# Side chains at a minibinder interface

The target is a small CPxCG-related zinc finger protein.

Target sequence: MNDCDECRDIVQGQAGAQGHARLISLGDVRSLAVVKGRARQEAFVCSTCAAEWDYIHATRGERAGWFRQ

Starting binder sequence: SREASLRRFIRAARKHLVRQGRLATGMSRRAVEAVWDDVVARHWREFRHRALTSGSMHEALARIHARVARLFDRELRRRNQ

In silico complex, binder last:
Amino acid sequence: MNDCDECRDIVQGQAGAQGHARLISLGDVRSLAVVKGRARQEAFVCSTCAAEWDYIHATRGERAGWFRQ
Amino acid sequence: SREASLRRFIRAARKHLVRQGRLATGMSRRAVEAVWDDVVARHWREFRHRALTSGSMHEALARIHARVARLFDRELRRRNQ
């Protein structure tokens, strides 16, 4: 499995880090643990290399940013 | 190739959308997977044509995702009545 250069450049685990233009959102990850005010998670796939990513929208002190699936 | 890229994309989208469909409907994994596979099979020529003729593979895949997601959601609702 070879991630493309743009995916390789994503800074993981850092709130507010940018993704790149070829990520396609697959939508929010629905979860029974998702509660108002808790982290929101969104799934992505890269149109170049098909790498799968999650972006976690943390609201405080929580793990946030891009995570490779 | 563009067709290979389309197949990889559909495989990735399947993983996510089947999971979300199961959560949304309570249908079994097997039933939801069958709906996805049927929708993709019925519309494959449309998706392939778009992927092969587009000036931008990214735009093509984004539009195919929007289309397959709508078709899948509609079919899930129809079968879950």

All structures and binding changes described here are computed predictions, and none has been measured in the lab.

## The first helix against the target's strands

The first design combines Phe9Leu/Ala12Asn/His16Tyr in the binder's first helix. Phe9 rests on target Ile24 and Val45, and Ala12 on target Val45 and Glu52. His16 touches target Leu26, Val29 and Ala43 and hydrogen-bonds to the Leu26 backbone. With these replacements, predicted affinity falls sharply. No reliable binding pose emerges, and no single replacement can take the blame. The starting binder remains the parent sequence, on which the next design is built.

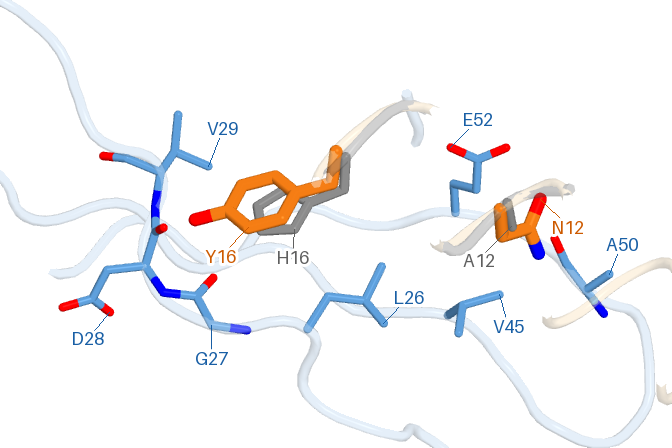
His16Tyr and Ala12Asn are overlaid on the parent's pose near target Leu26, Val29, Val45 and Glu52, with old side chains gray, new ones orange and target residues blue. Throughout, dashed lines are the polar contacts of just the one model drawn; some don't hold up in repeat predictions, and the text doesn't count them.

Next comes Arg8Lys/Phe9Asp/Lys15His. Binder Arg8 leans on target Ala50, Phe9 covers target Ile24 and Val45, and Lys15 forms a salt bridge with target Glu52. Introducing the three is predicted to lower affinity greatly, so none is kept. The pose is uncertain. Burying a charged aspartate against hydrophobic residues is plausibly costly, though this design does not isolate that effect.

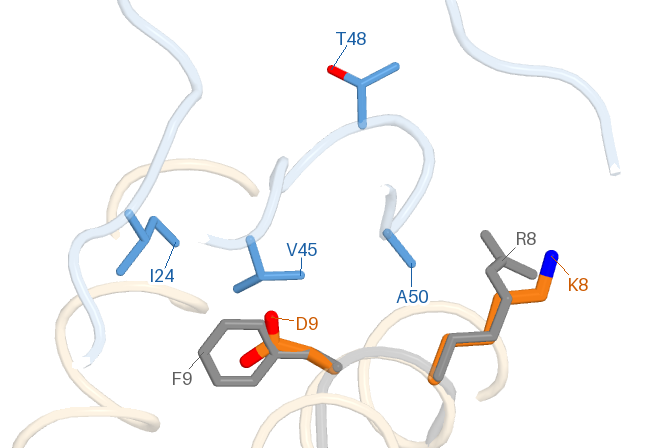
Phe9Asp and Arg8Lys are overlaid on the parent's pose beside target Ile24, Val45, Thr48 and Ala50.

Ala12Leu enlarges the methyl group that meets target Val45 and Glu52. In the model it likely disfavors complex formation, and alanine stays. There is no dependable pose to inspect, but the helix may lie too close to the strands to admit leucine.

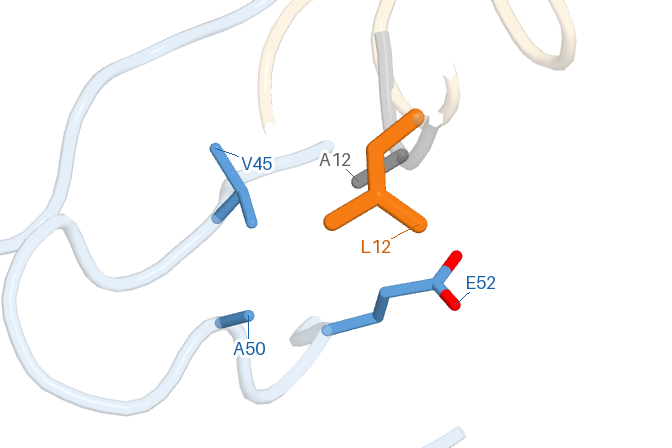
Ala12Leu is shown with target Val45, Ala50 and Glu52.

## Target Leu26 and the adjoining loop

Leu23Ile moves the branch point of a side chain that contacts Arg30 in a target loop. The computed verdict is that it stabilizes binding, and it enters the parent sequence. Ile23 keeps that contact and also reaches target Leu32. Since the two side chains are isomers, the gain probably comes from shape.

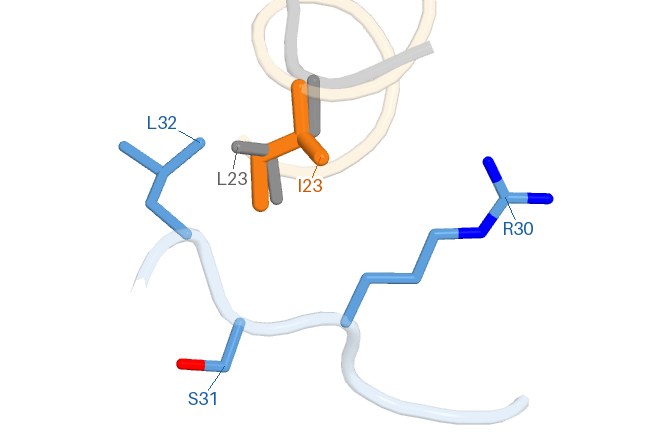
Leu23Ile appears beside target Arg30, Ser31 and Leu32.

Ala13Leu lengthens a first-helix residue that only grazes target Leu26. This variant is expected to bind more tightly than the parent sequence and is carried forward. Leu13 now settles against Leu26, and the added hydrophobic burial appears to outweigh two lost contacts, binder Arg8 with target Ala50 and binder His16 with target Val29. Compare position 12: neighbors in a helix point about 100 degrees apart, so the same replacement meets different surroundings.

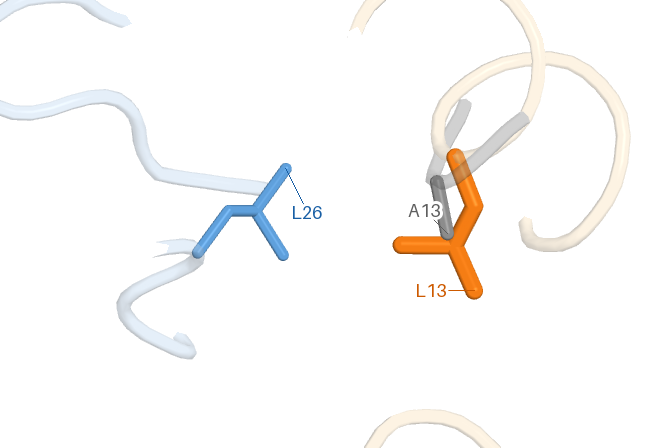
Ala13Leu is shown with target Leu26.

Ile23Arg puts a long, positive side chain where isoleucine touches target Arg30 and Leu32. With this replacement, modelled affinity drops steeply, so isoleucine stays. Arg23 finds no lasting contact, and binder Gln20 loses its hydrogen bond to the backbone of target Arg30. Lost hydrophobic packing and repulsion between the arginines may both contribute.

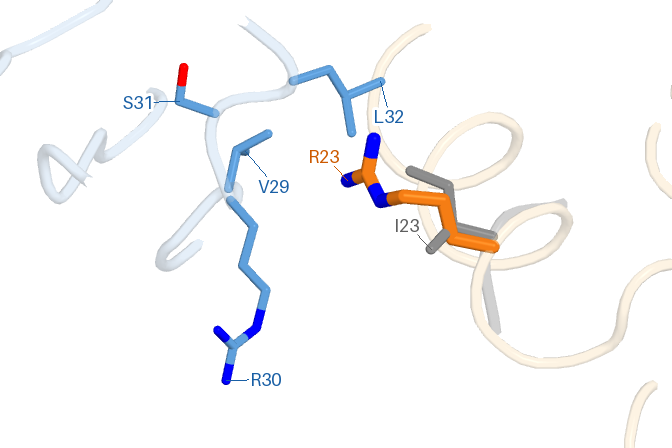
Ile23Arg is drawn with target Val29, Arg30, Ser31 and Leu32.

## Around target Ile24, Ser47 and Ala50

Arg8Val shortens a first-helix residue that now only brushes target Thr48, Cys49 and Ala50. Introducing it lowers predicted affinity by a wide margin, and it is dropped. No trustworthy pose results, and such faint contacts do not explain the loss. Valine's modest helix propensity or the missing charge could matter.

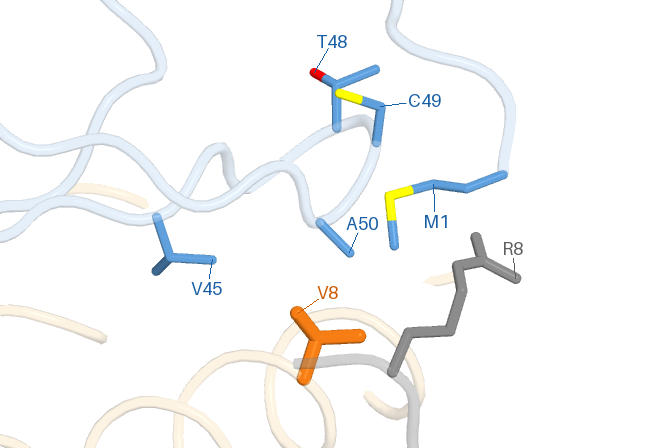
Arg8Val is shown near target Thr48, Cys49 and Ala50.

His58Pro alters the binder's third helix, where histidine lies against target Arg22, Ile24 and Ser47 and hydrogen-bonds to that serine. The replacement is predicted to strongly disfavor complex formation and is not kept. The binder can no longer be placed with confidence. Proline lacks both a polar side chain and the backbone NH used in helical hydrogen bonds, so it may disturb contacts and local structure together.

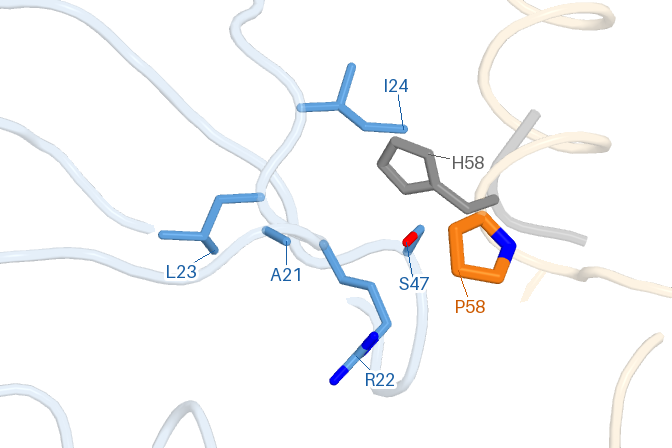
His58Pro appears with target Arg22, Ile24 and Ser47.

Phe9Leu, now on its own, exchanges the aromatic ring lying over target Ile24 and Val45 for a smaller aliphatic group. The computed verdict is strongly destabilizing for binding, and phenylalanine stays. No reliable pose remains. Hydrophobicity alone seems insufficient here, perhaps because leucine cannot cover the same surface as a broad, flat ring.

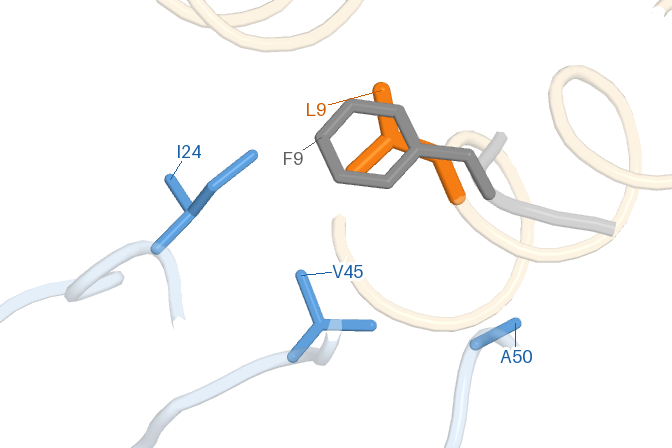
Phe9Leu is shown with target Ile24, Val45 and Ala50.

Leu61His places a polar ring in the third helix, where leucine sits against target Ser47. The variant is expected to bind far less tightly than the parent sequence and is set aside. Its pose is unresolved. A nearby serine does not guarantee a hydrogen bond, and histidine may give up its water without finding a partner.

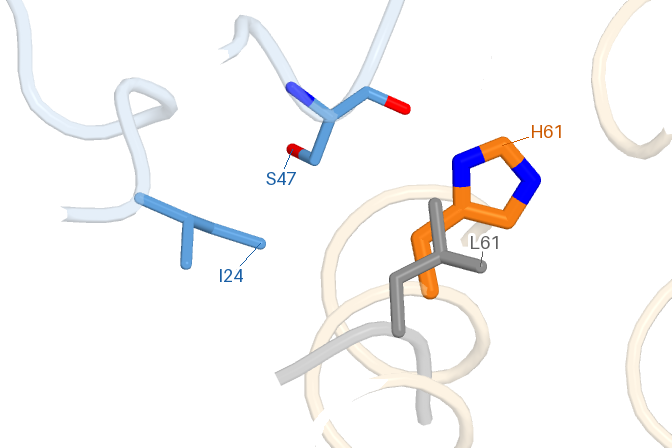
Leu61His is drawn beside target Ile24 and Ser47.

## The two edges of the first helix's footprint

Ile23Leu restores the starting residue where isoleucine contacts target Arg30 and Leu32. With this reversal, predicted affinity decreases, and Ile23 is retained. Leucine touches Arg30 but misses Leu32, which mirrors the earlier comparison and supports the argument from shape.

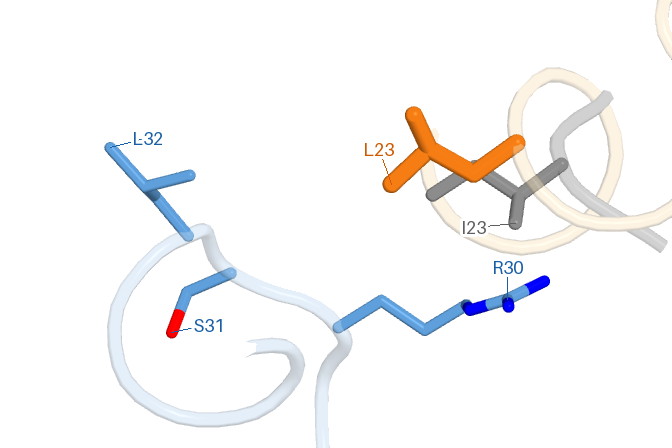
Ile23Leu is shown with target Arg30, Ser31 and Leu32.

Arg8Lys preserves the positive charge of the residue skimming target Thr48, Cys49 and Ala50. Introducing it lowers computed affinity, so arginine stays. Lys8 actually makes firmer contact with Ala50, so packing does not account for the result. Lysine costs less than valine, suggesting that length or charge helps and that arginine's guanidinium group adds something further.

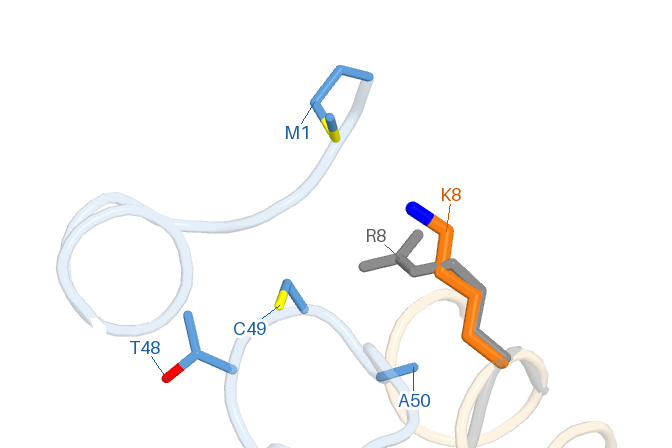
Arg8Lys appears near target Thr48, Cys49 and Ala50.

## Target Glu52 and the neighboring surface

Lys15Arg makes the opposite exchange, at a residue that forms a salt bridge with target Glu52 and a hydrogen bond with target Gln69. In the model it likely favors complex formation, and it joins the parent sequence. Arg15 keeps the salt bridge and also lies against Glu52, although the Gln69 bond is not evident in this design. Its flat guanidinium group may engage the glutamate more fully than lysine's amine does.

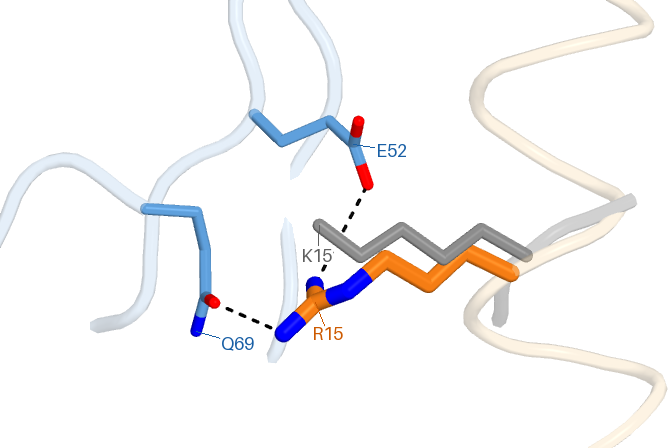
Lys15Arg is shown with target Glu52 and Gln69.

Leu17His/Arg19Glu/Glu59Asp changes three peripheral binder residues. Arg19 only skims target Val29, Arg30 and Ser31, while Leu17 in the first helix and Glu59 in the third have no persistent target contact. The predicted verdict is stabilizing for binding, and all three are carried forward.

His17 just grazes target Leu26, and neither acid holds a contact. Elsewhere, binder Ala12, Leu13 and His16 gain contacts with target Ala50, Val45 and Val29, respectively, while binder Ile23 leaves target Arg30. The helix may be seated a little differently, but no one replacement can be credited.

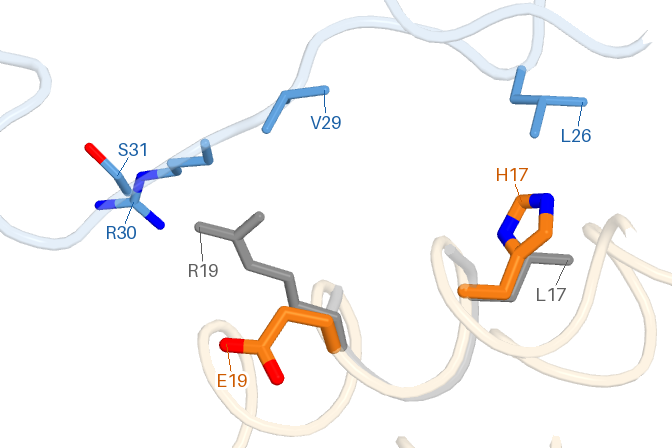
Arg19Glu and Leu17His are drawn with target Leu26, Val29, Arg30 and Ser31.

His16Ile puts an aliphatic side chain in place of the ring that touches target Leu26, Val29 and Ala43 and hydrogen-bonds to the Leu26 backbone. This variant is expected to bind less tightly than the parent sequence and is not kept. Ile16 still meets Leu26 and Ala43, but loses Val29 and the hydrogen bond. Binder Ala12 and Leu13 also part from target Ala50 and Val45, and Arg15 loses a hydrogen bond to target Gln69 that the current parent has. Histidine's bond probably helps hold the helix in position.

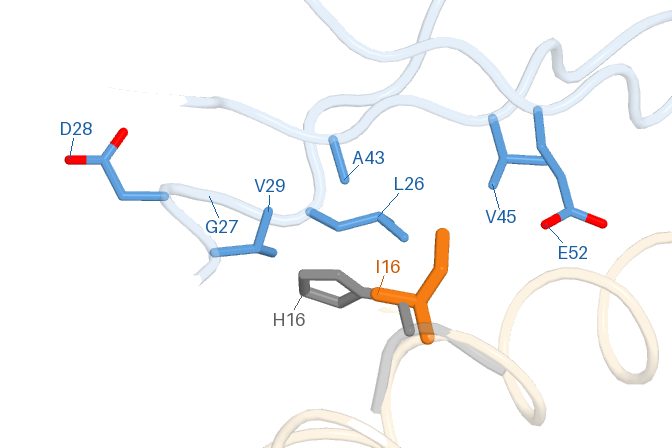
His16Ile is shown with target Leu26, Val29 and Ala43.

Phe9Gly removes the side chain spanning target Ile24 and Val45. With this replacement, predicted affinity falls sharply, and the parent sequence stands. Gly9 makes no stable contact, binder Ala12 loses target Val45 and Glu52, and binder Leu13 also loses Val45. The ring seems to anchor its neighbors, and glycine's flexibility may loosen the helix as well.

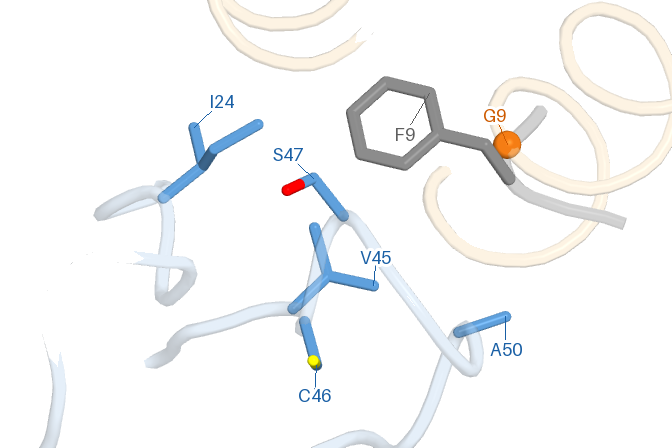
Phe9Gly appears with target Ile24, Val45 and Ala50.

## The interface as a whole

The best design carries Ala13Leu/Lys15Arg/Leu17His/Arg19Glu/Leu23Ile/Glu59Asp. It ranks far above the starting binder in predicted binding, and its interface is modelled with confidence.

Final binder sequence: SREASLRRFIRALRRHHVEQGRIATGMSRRAVEAVWDDVVARHWREFRHRALTSGSMHDALARIHARVARLFDRELRRRNQ

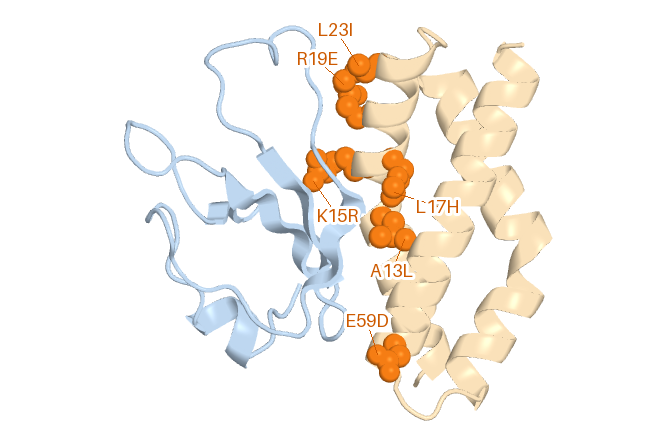
The final complex shows the target in pale blue and the binder in pale orange, with side chains that differ from the start as orange spheres.

The predictions favor a first helix that fits closely over the target's hydrophobic strand residues. That means aromatic Phe9 on target Ile24 and Val45, small Ala12 beside Val45, and larger, hydrophobic Leu13 on target Leu26 and Val45. Polar side chains flank this core: binder Arg15 pairs with target Glu52 and Gln69, while binder His16 and Gln20 hydrogen-bond to the target backbone at Leu26 and Arg30. Isoleucine is the preferred residue tried at binder position 23, where its loop partner in the final model is target Ser31. Arginine is preferred at position 8, for reasons the contacts leave open.

On the third helix, the predictions favor keeping His58 and Leu61 against target Ser47, though each is compared with only one alternative. Binder Ala62 and His65 touch target Ile24 and Leu26, respectively, but like Gln20 they are never varied.

The changes predicted to weaken binding, and so best avoided, are shrinking Phe9, adding bulk at Ala12, removing the hydrogen bond of His16, and placing valine or lysine at 8, arginine or leucine at 23, proline at 58 or histidine at 61.